# Engineering a nanobody against a beta/gamma crystallin domain

The target was a beta/gamma crystallin domain-containing protein from Streptomyces: MARRLTRPAEDRRAFVIDHVECRGGENFLKIWSHSDGRDSVDCYANRGRTDFGGWWVDRISTGNNDLIYYDENGDSVKIERWHDITFPNRPPKVTAIEIL

The starting binder was a nanobody: EVQLVESGGGLVEAGGSLRLSCVASGLDFDDYNMAWFRQVPGQEREFVSHISWSGVLTYYADSVKGRFTISRDNAKNAMYLQMNELKPDDTAVYYCAAKEIIDYRYLGRRNDYFWGQGTQVTVSS

In silico complex, binder last:
């Protein structure tokens, strides 16, 4: 898999996902992740994509969103809406995410 | 049966251009991320470029960034590599590769690339 992400292009098909406040939004895509001893919880809405920075993902709640995430090994994984998935043993190191 | 067939290789002078094509059959092309790799005899395959199933995400090895452009046409089941400003160091067999998007219920199953047979690119100085 590529070691370096291309910056999002001004392609008409390339949408930038909305990074939103998690408060009050059960419909949001919610991702729990960690890197270098820090934890993060991030929420997203609306069709689009973003780099995720190679953080280790511990849990994903898709809310009202169909998700594809991209890992550092070149694999892409689809999780449809209304699922809550925990990765207790081998959290993926996620480089990008996309809401369909 | 999945088949990936590369074409467009050949001999070109340094500074020239080539366009590689990869046509896929036996798969639902829209469900696959696609990539180009290259290999010089006696060396491991080297990643060149990757394009996501929709074409929205692209990645390039540092050695080719700015000179190579990956694209795909899902209506034609095809992926392309436009190679500009070619250098002798770009000489290699170029392989088309395909990897299916995994449904989360099948995490932990092996998900290997399908590979084409390769096309030779030779860049003379």
């Amino acid at each position: 898999m590529a070691r370096r992400l291309t910056r999002p292009a001004e392609d008409r098909r390339a949408f930038v996902i909305d990074h939103v406040e998690c408060r009050g939004g059960e419909n949001f895509l919610k991702i729990w992740s960690h890197s270098d001893g820090r934890d993060s919880v991030d929420c997203y809405a609306n069709r689009g994509r973003t780099d995720f920075g190679g953080w280790w993902v511990d849990r994903i709640s898709t809310g009202n969103n169909d998700l594809i995430y991209y890992d550092e090994n070149g694999d892409s994984v689809k999780i449809e809406r209304w699922h809550d998935i925990t990765f207790p043993n081998r959290p993926p190191k996620v480089t990008a995410i996309e809401i369909l | 049966e999945v088949q990936l067939v590369e074409s467009g290789g050949g001999l070109v002078e340094a500074g020239g251009s080539l366009r590689l094509s990869c046509v896929a059959s036996g798969l639902d092309f829209d469900d696959y991320n696609m990539a180009w790799f290259r290999q010089v005899p006696g060396q491991e395959r080297e990643f060149v470029s990757h394009i996501s199933w929709s074409g929205v995400l692209t990645y390039y090895a540092d050695s080719v960034k700015g000179r190579f452009t990956i694209s795909r046409d899902n209506a034609k089941n095809a992926m392309y590599l436009q190679m500009n400003e070619l250098k002798p160091d770009d000489t290699a067999v170029y392989y088309c590769a395909a990897k299916e998007i995994i449904d989360y219920r099948y995490l932990g199953r092996r998900n290997d690339y399908f590979w084409g047979q390769g096309t030779q690119v030779t860049v003379s100085s």

The site centred on the target's strand from Gly74 to Ile79. In the binder's CDR3 loop, Ile102 and Tyr104 formed backbone-to-backbone hydrogen bonds with this strand, while CDR2 lay against target Arg49, Ile68, Tyr70 and Leu100. Residues are numbered sequentially along each chain, without an antibody scheme.

Every structure and binding effect described here was computed rather than measured. Each round made substitutions in the template, the best design up to that point.

## Round 1: Y104A

Y104A removed a CDR3 ring that rested on target Ile79, His83 and Ile85 and hydrogen-bonded to that histidine. In the template, it was predicted to be highly unfavorable to binding. No reliable complex emerged, probably because a methyl group could not cover this largely nonpolar patch.

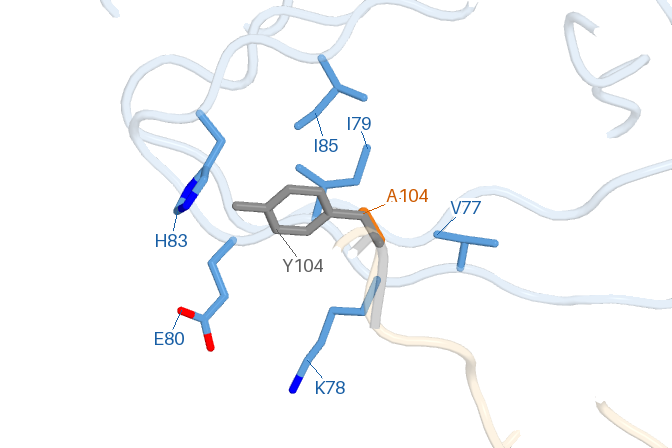
Y104A, with the old side chain in gray, the new in orange, and target residues including Ile79, His83 and Ile85 in blue. These views use one predicted model apiece and draw its polar contacts as dashes; the text counts only contacts that most of the models share.

## Round 2: Y104W

Y104W replaced the same tyrosine with a larger ring system. The mutant's predicted binding was enhanced, and it became the template.

Trp104 kept the packing and the backbone bond with target Lys78 but lost the hydrogen bond to target His83. Elsewhere, binder Arg105 gained a salt bridge with target Glu80, and binder Val56 lost its backbone hydrogen bond to target Arg49. A broad aromatic surface apparently mattered more than the hydroxyl.

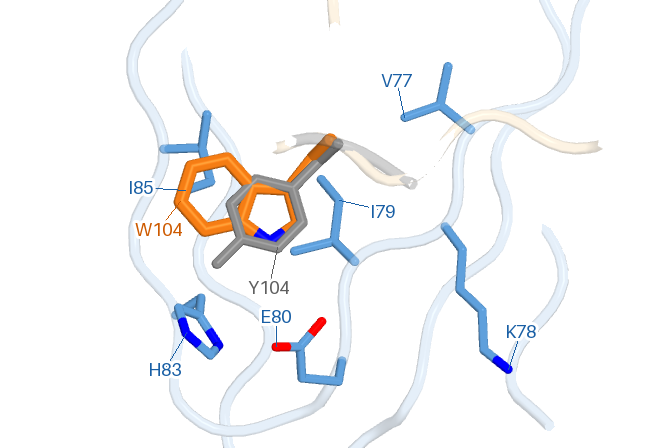
Y104W beside target Ile79, His83 and Ile85.

## Round 3: N33P, V56L, K99T and I102L

These substitutions spanned all three binder loops. Asn33 had hydrogen-bonded to target Ser76, Val56 had touched target Ala14 and Arg49, Lys99 had formed a salt bridge with target Asp75, and Ile102 had paired with the target strand.

In modelled binding, the set made the binder far inferior to the template. Its placement was uncertain. Proline and threonine could hardly reproduce the polar contacts, although no single substitution could be blamed.

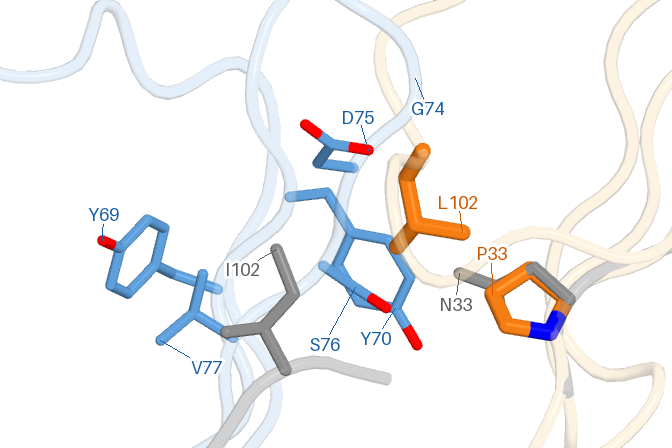
I102L and N33P, overlaid on the template's pose near target Asp75, Ser76 and Val77.

## Round 4: E100Y, I101V, D103Q and L107F

In CDR3, Glu100 had grazed target Ser76, Ile101 had lain against target Ser76 and Val77, Asp103 had sat near the like-charged target Glu80, and Leu107 had touched target Val77.

The computed outcome of replacing all four was a large loss of binding, with no dependable structure. Disturbed packing around target Val77 may have outweighed any relief of charge repulsion.

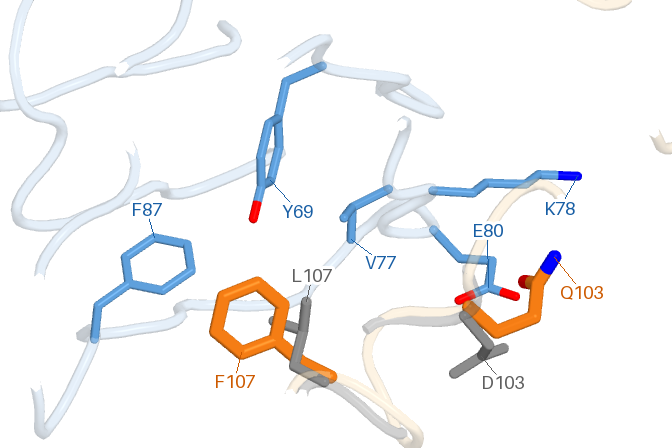
L107F and D103Q near target Val77, Glu80 and Phe87.

## Round 5: W104Q

W104Q put a flexible amide where the binder's tryptophan had covered target Ile79, His83 and Ile85. It seemed from the prediction to be unfavorable to binding. The new contacts were unresolved, but the result again suggested that this patch preferred an aromatic ring.

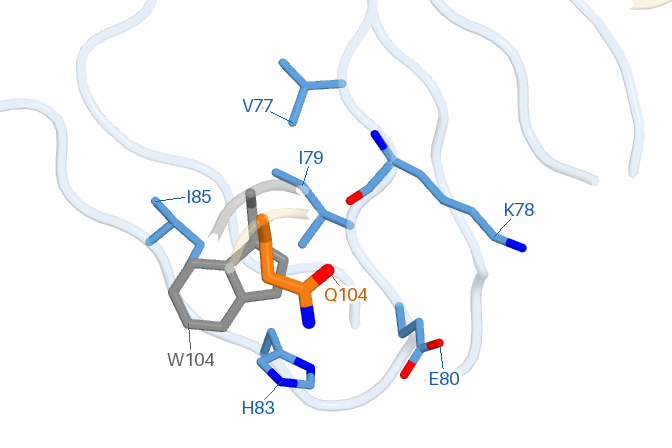
W104Q beside target Ile79, His83 and Ile85.

## Round 6: N33R, L57I, T58L and R105S

Binder Asn33 had bonded to target Ser76, Leu57 had rested on target Arg49 and Tyr70, and Arg105 had paired with target Glu80. Thr58, in CDR2, had no lasting contact.

The mutant's predicted binding was greatly diminished, and no clear binding mode appeared. Crowding at position 33 or loss of the salt bridge could have contributed, but these effects were not separated.

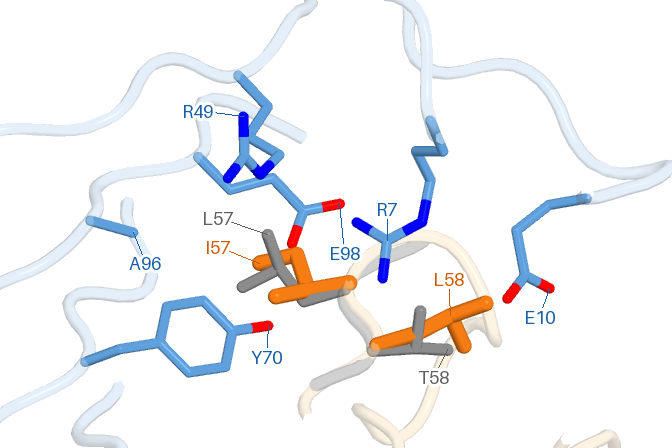
L57I and T58L, overlaid on the template's pose near target Arg49 and Tyr70.

## Round 7: S54R, V56I, T58K and W104Y

In CDR2, Ser54 had brushed target Arg12 and Glu98, Val56 had touched target Ala14 and Arg49, and Thr58 had lacked a steady partner. W104Y restored the original ring beside target His83. Together, these substitutions made the binder inferior to the template in predicted binding.

Binder Arg54 formed a salt bridge with target Glu98, Ile56 touched only target Arg49, and Lys58 remained unengaged. Tyr104 recovered its hydrogen bond to target His83. Given round 2, giving up tryptophan probably contributed to the decline.

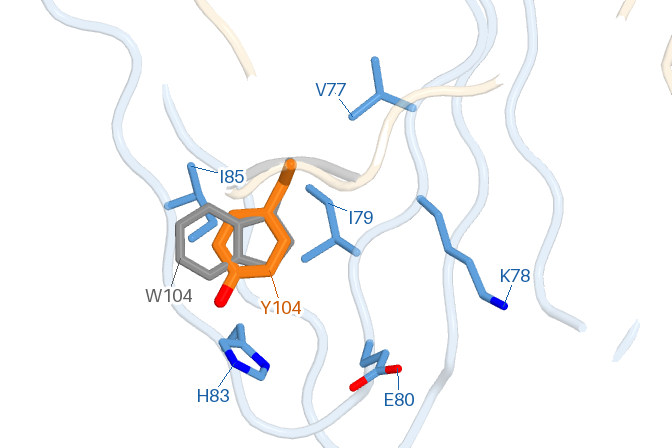
W104Y beside target Ile79, His83 and Ile85.

## Round 8: I102Y

I102Y enlarged a CDR3 residue that had packed against target Asp75 and Val77 while its backbone bonded with target Ser76 and Lys78. The predicted outcome for engagement of the target was a large loss. No trustworthy arrangement was found, perhaps because the ring obstructed the close approach that backbone pairing requires.

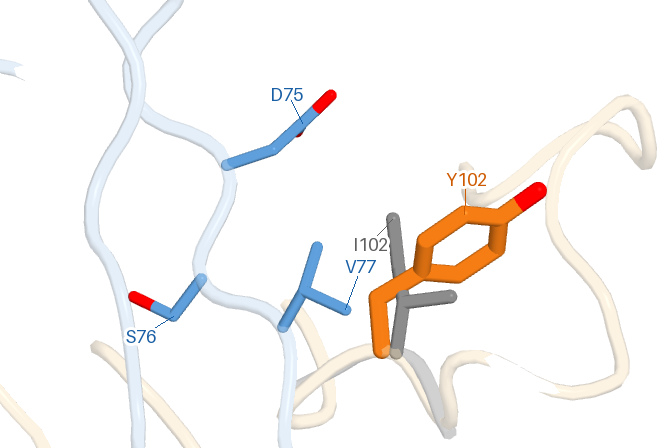
I102Y beside target Asp75, Ser76 and Val77.

## Round 9: L107P

L107P replaced the CDR3 leucine that leaned on target Val77. Placed in the template, it appeared strongly unfavorable to modelled binding, and the binder's position was left in doubt. Proline has a shorter reach and restricts the backbone, so it may have both removed packing and distorted the loop.

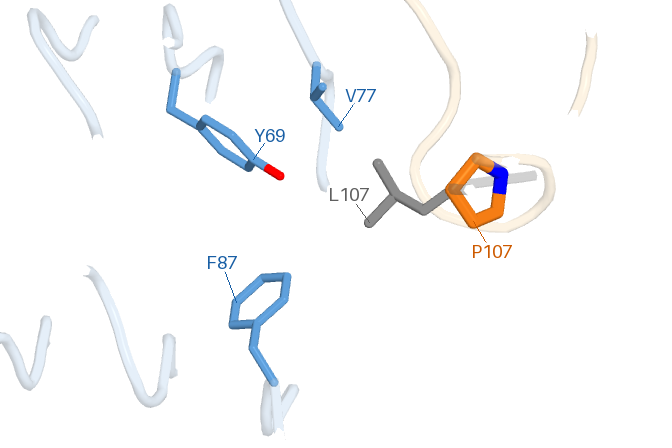
L107P near target Tyr69, Val77 and Phe87.

## Round 10: I101S

I101S put a small polar group where binder Ile101 had covered target Ser76 and Val77. The mutant's computed binding was sharply diminished. No convincing complex was available to inspect, but lost hydrophobic contact with the strand was a plausible cause.

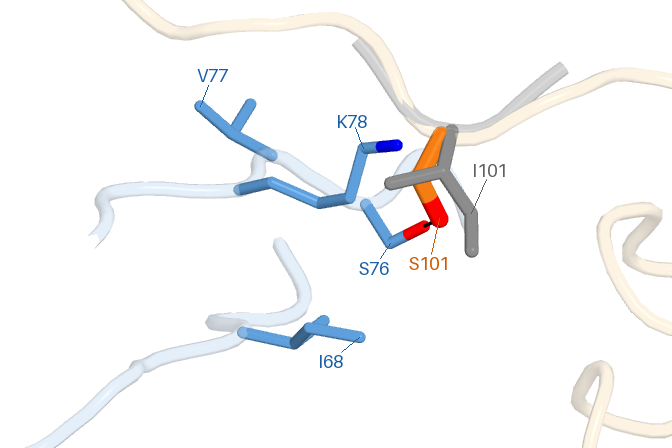
I101S near target Ser76, Val77 and Lys78.

## Round 11: L57W

L57W enlarged the CDR2 residue lying against target Arg49 and Tyr70. In predicted binding, it left the binder on par with the template, which was retained.

Trp57 kept both partners, but the binder shifted and its Val56 lost contact with target Ala14 and Arg49. Any benefit of the larger ring may have been cancelled next door.

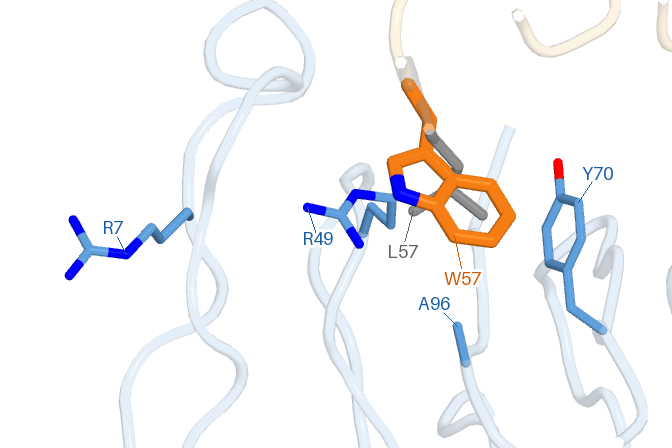
L57W near target Arg49, Tyr70 and Ala96.

## Round 12: N33F

N33F exchanged the CDR1 amide that hydrogen-bonded to target Ser76 for a phenyl ring. The computed outcome was a large loss of binding, without a well-defined complex. Phenylalanine's side chain could not supply that bond and was possibly too bulky as well.

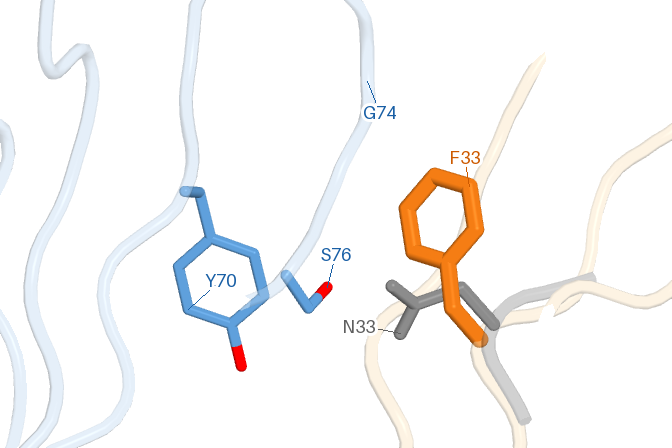
N33F near target Tyr70, Gly74 and Ser76.

## Round 13: S52G, S54D, I101V and L107Y

Binder Ser52 had touched target Tyr70, Ser54 had skimmed target Arg12 and Glu98, and Ile101 and Leu107 had both met target Val77. Replacing them together was predicted to be unfavorable to binding.

The geometry was too uncertain to identify a cause. Altered CDR3 packing and a new negative charge near target Glu98 were both candidates.

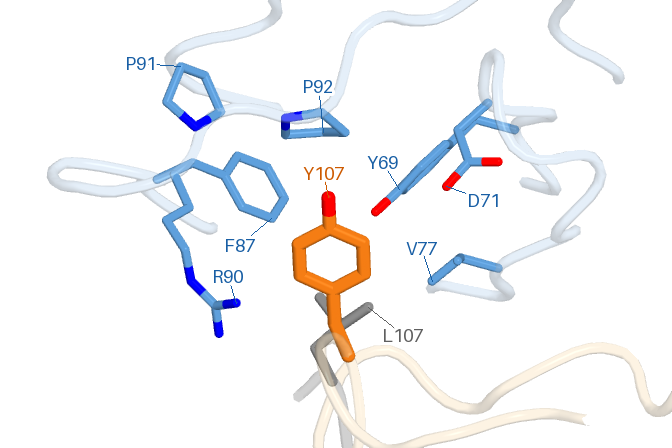
L107Y near target Tyr69, Val77 and Phe87.

## Round 14: G55L, V56M, L57V and K99G

In CDR2, Gly55 had made no stable contact, whereas Val56 and Leu57 had both rested on target Arg49. In CDR3, Lys99 had paired with target Asp75.

The mutant's expected binding was much diminished, and no credible orientation emerged. As in round 3, removal of the lysine's salt bridge was a suspect, but the accompanying substitutions prevented a firm assignment.

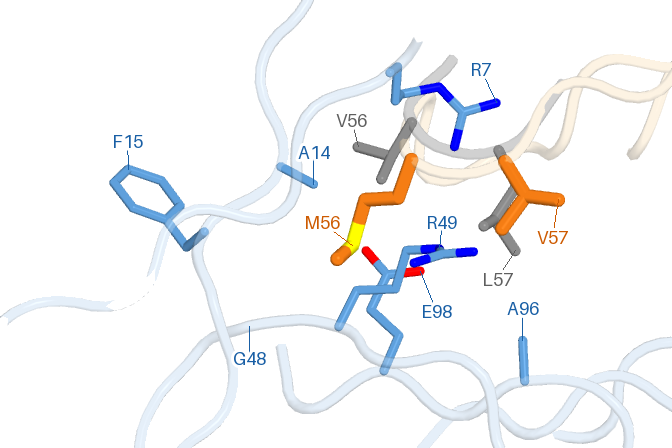
V56M and L57V, overlaid on the template's pose near target Ala14 and Arg49.

## Round 15: V56F, L57I, T58I and Y59R

Along this stretch of CDR2, Val56 had touched target Ala14 and Arg49, and Leu57 had touched target Arg49 and Tyr70. Binder Thr58 and Tyr59 had no consistent partners. In predicted binding, the substitutions made the binder far superior to the template, and all four were carried forward.

The binder settled into a shifted position, with Phe56 against target Arg49, Tyr70 and Ala96. Ile57 retained target Tyr70, Ile58 made no steady contact, and Arg59 lightly touched target Glu72, Asn73 and Gly74. The phenyl ring may have filled the surface better than valine, and arginine may have suited the acidic neighborhood, but the gain belonged to the set.

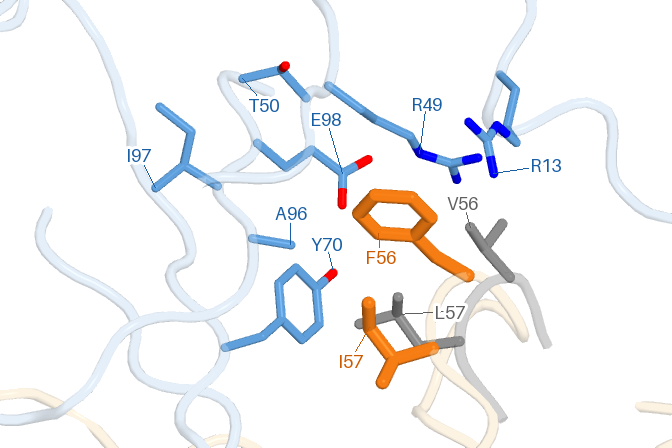
V56F and L57I near target Arg49, Tyr70 and Ala96, with the old binder overlaid on the new pose.

## Round 16: H50L

H50L replaced a CDR2 histidine that hydrogen-bonded to the backbone of target Gly74. The predicted outcome for binding was an improvement, and this variant became the template.

Leu50 packed against the same glycine, and binder Arg59 gained a hydrogen bond to the backbone of target Glu72. Glycine leaves its backbone accessible, and leucine may have covered it at a lower cost in shed water than histidine.

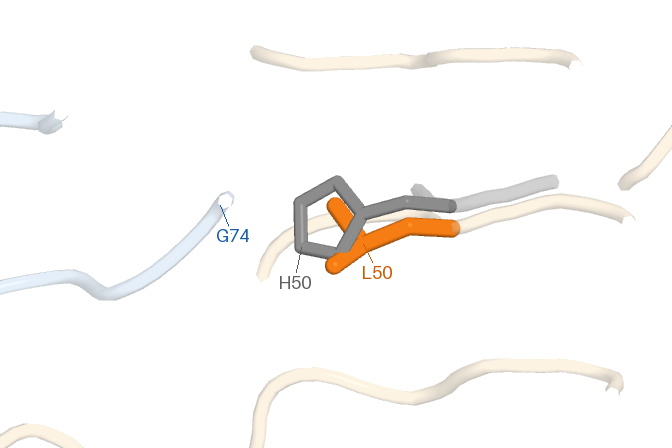
H50L beside target Gly74.

## Round 17: F56Y

F56Y added a hydroxyl to the CDR2 ring that lay against target Arg49, Tyr70 and Ala96. In the template, it seemed unfavorable to computed binding. Tyr56 kept the first two contacts but lost target Ala96, suggesting that a polar tip fitted poorly beside that methyl group.

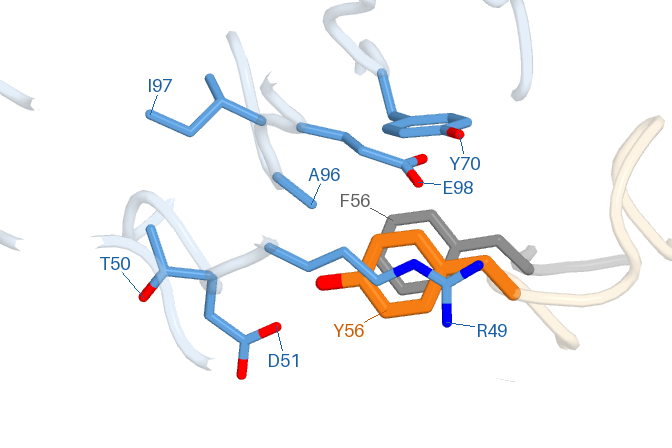
F56Y near target Arg49, Tyr70 and Ala96.

## The final design

The best design came from round 16: EVQLVESGGGLVEAGGSLRLSCVASGLDFDDYNMAWFRQVPGQEREFVSLISWSGFIIRYADSVKGRFTISRDNAKNAMYLQMNELKPDDTAVYYCAAKEIIDWRYLGRRNDYFWGQGTQVTVSS

It carried H50L, V56F, L57I, T58I, Y59R and Y104W, and its predicted binding was far better than that of the starting nanobody. In its confidently modelled interface, binder Arg59 hydrogen-bonded to target Thr95 and to the backbone of target Asp71 and Glu72. Binder Trp53, never varied, rested on target Ile68 and Leu100 and hydrogen-bonded to target Tyr70.

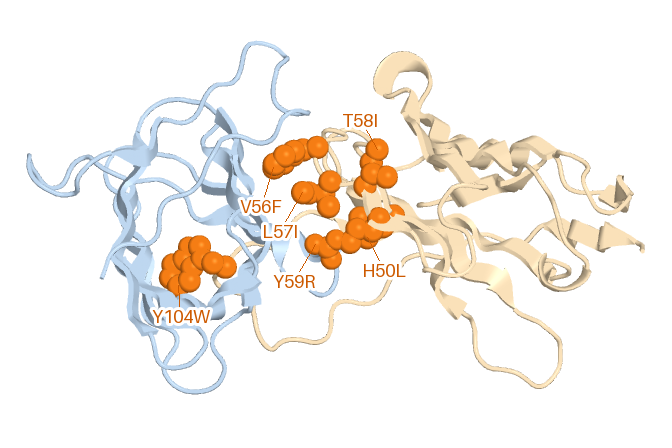
The final complex, with the target in pale blue, the binder in pale orange, and side chains that differ from the start as orange spheres.

## What the target wanted from a binder

The predictions favored a CDR3 paired with the target's strand and supported by aliphatic side chains at binder positions 101, 102 and 107, all around target Val77. Position 104 called for a large aromatic group, with tryptophan the best of those tried. The favored designs also kept binder Asn33 on target Ser76 and the salt bridges from binder Lys99 and Arg105 to target Asp75 and Glu80, although neither bridge was tested alone.

In CDR2, the predictions favored leucine at 50 and phenylalanine at 56, the latter introduced together with Ile57, Ile58 and Arg59. They argued against small or nonaromatic residues at 104, aromatic bulk at 33 or 102, serine at 101, proline at 107 and a ring hydroxyl at 56. At binder positions 50 and 104, they preferred nonpolar packing even at the price of a hydrogen bond.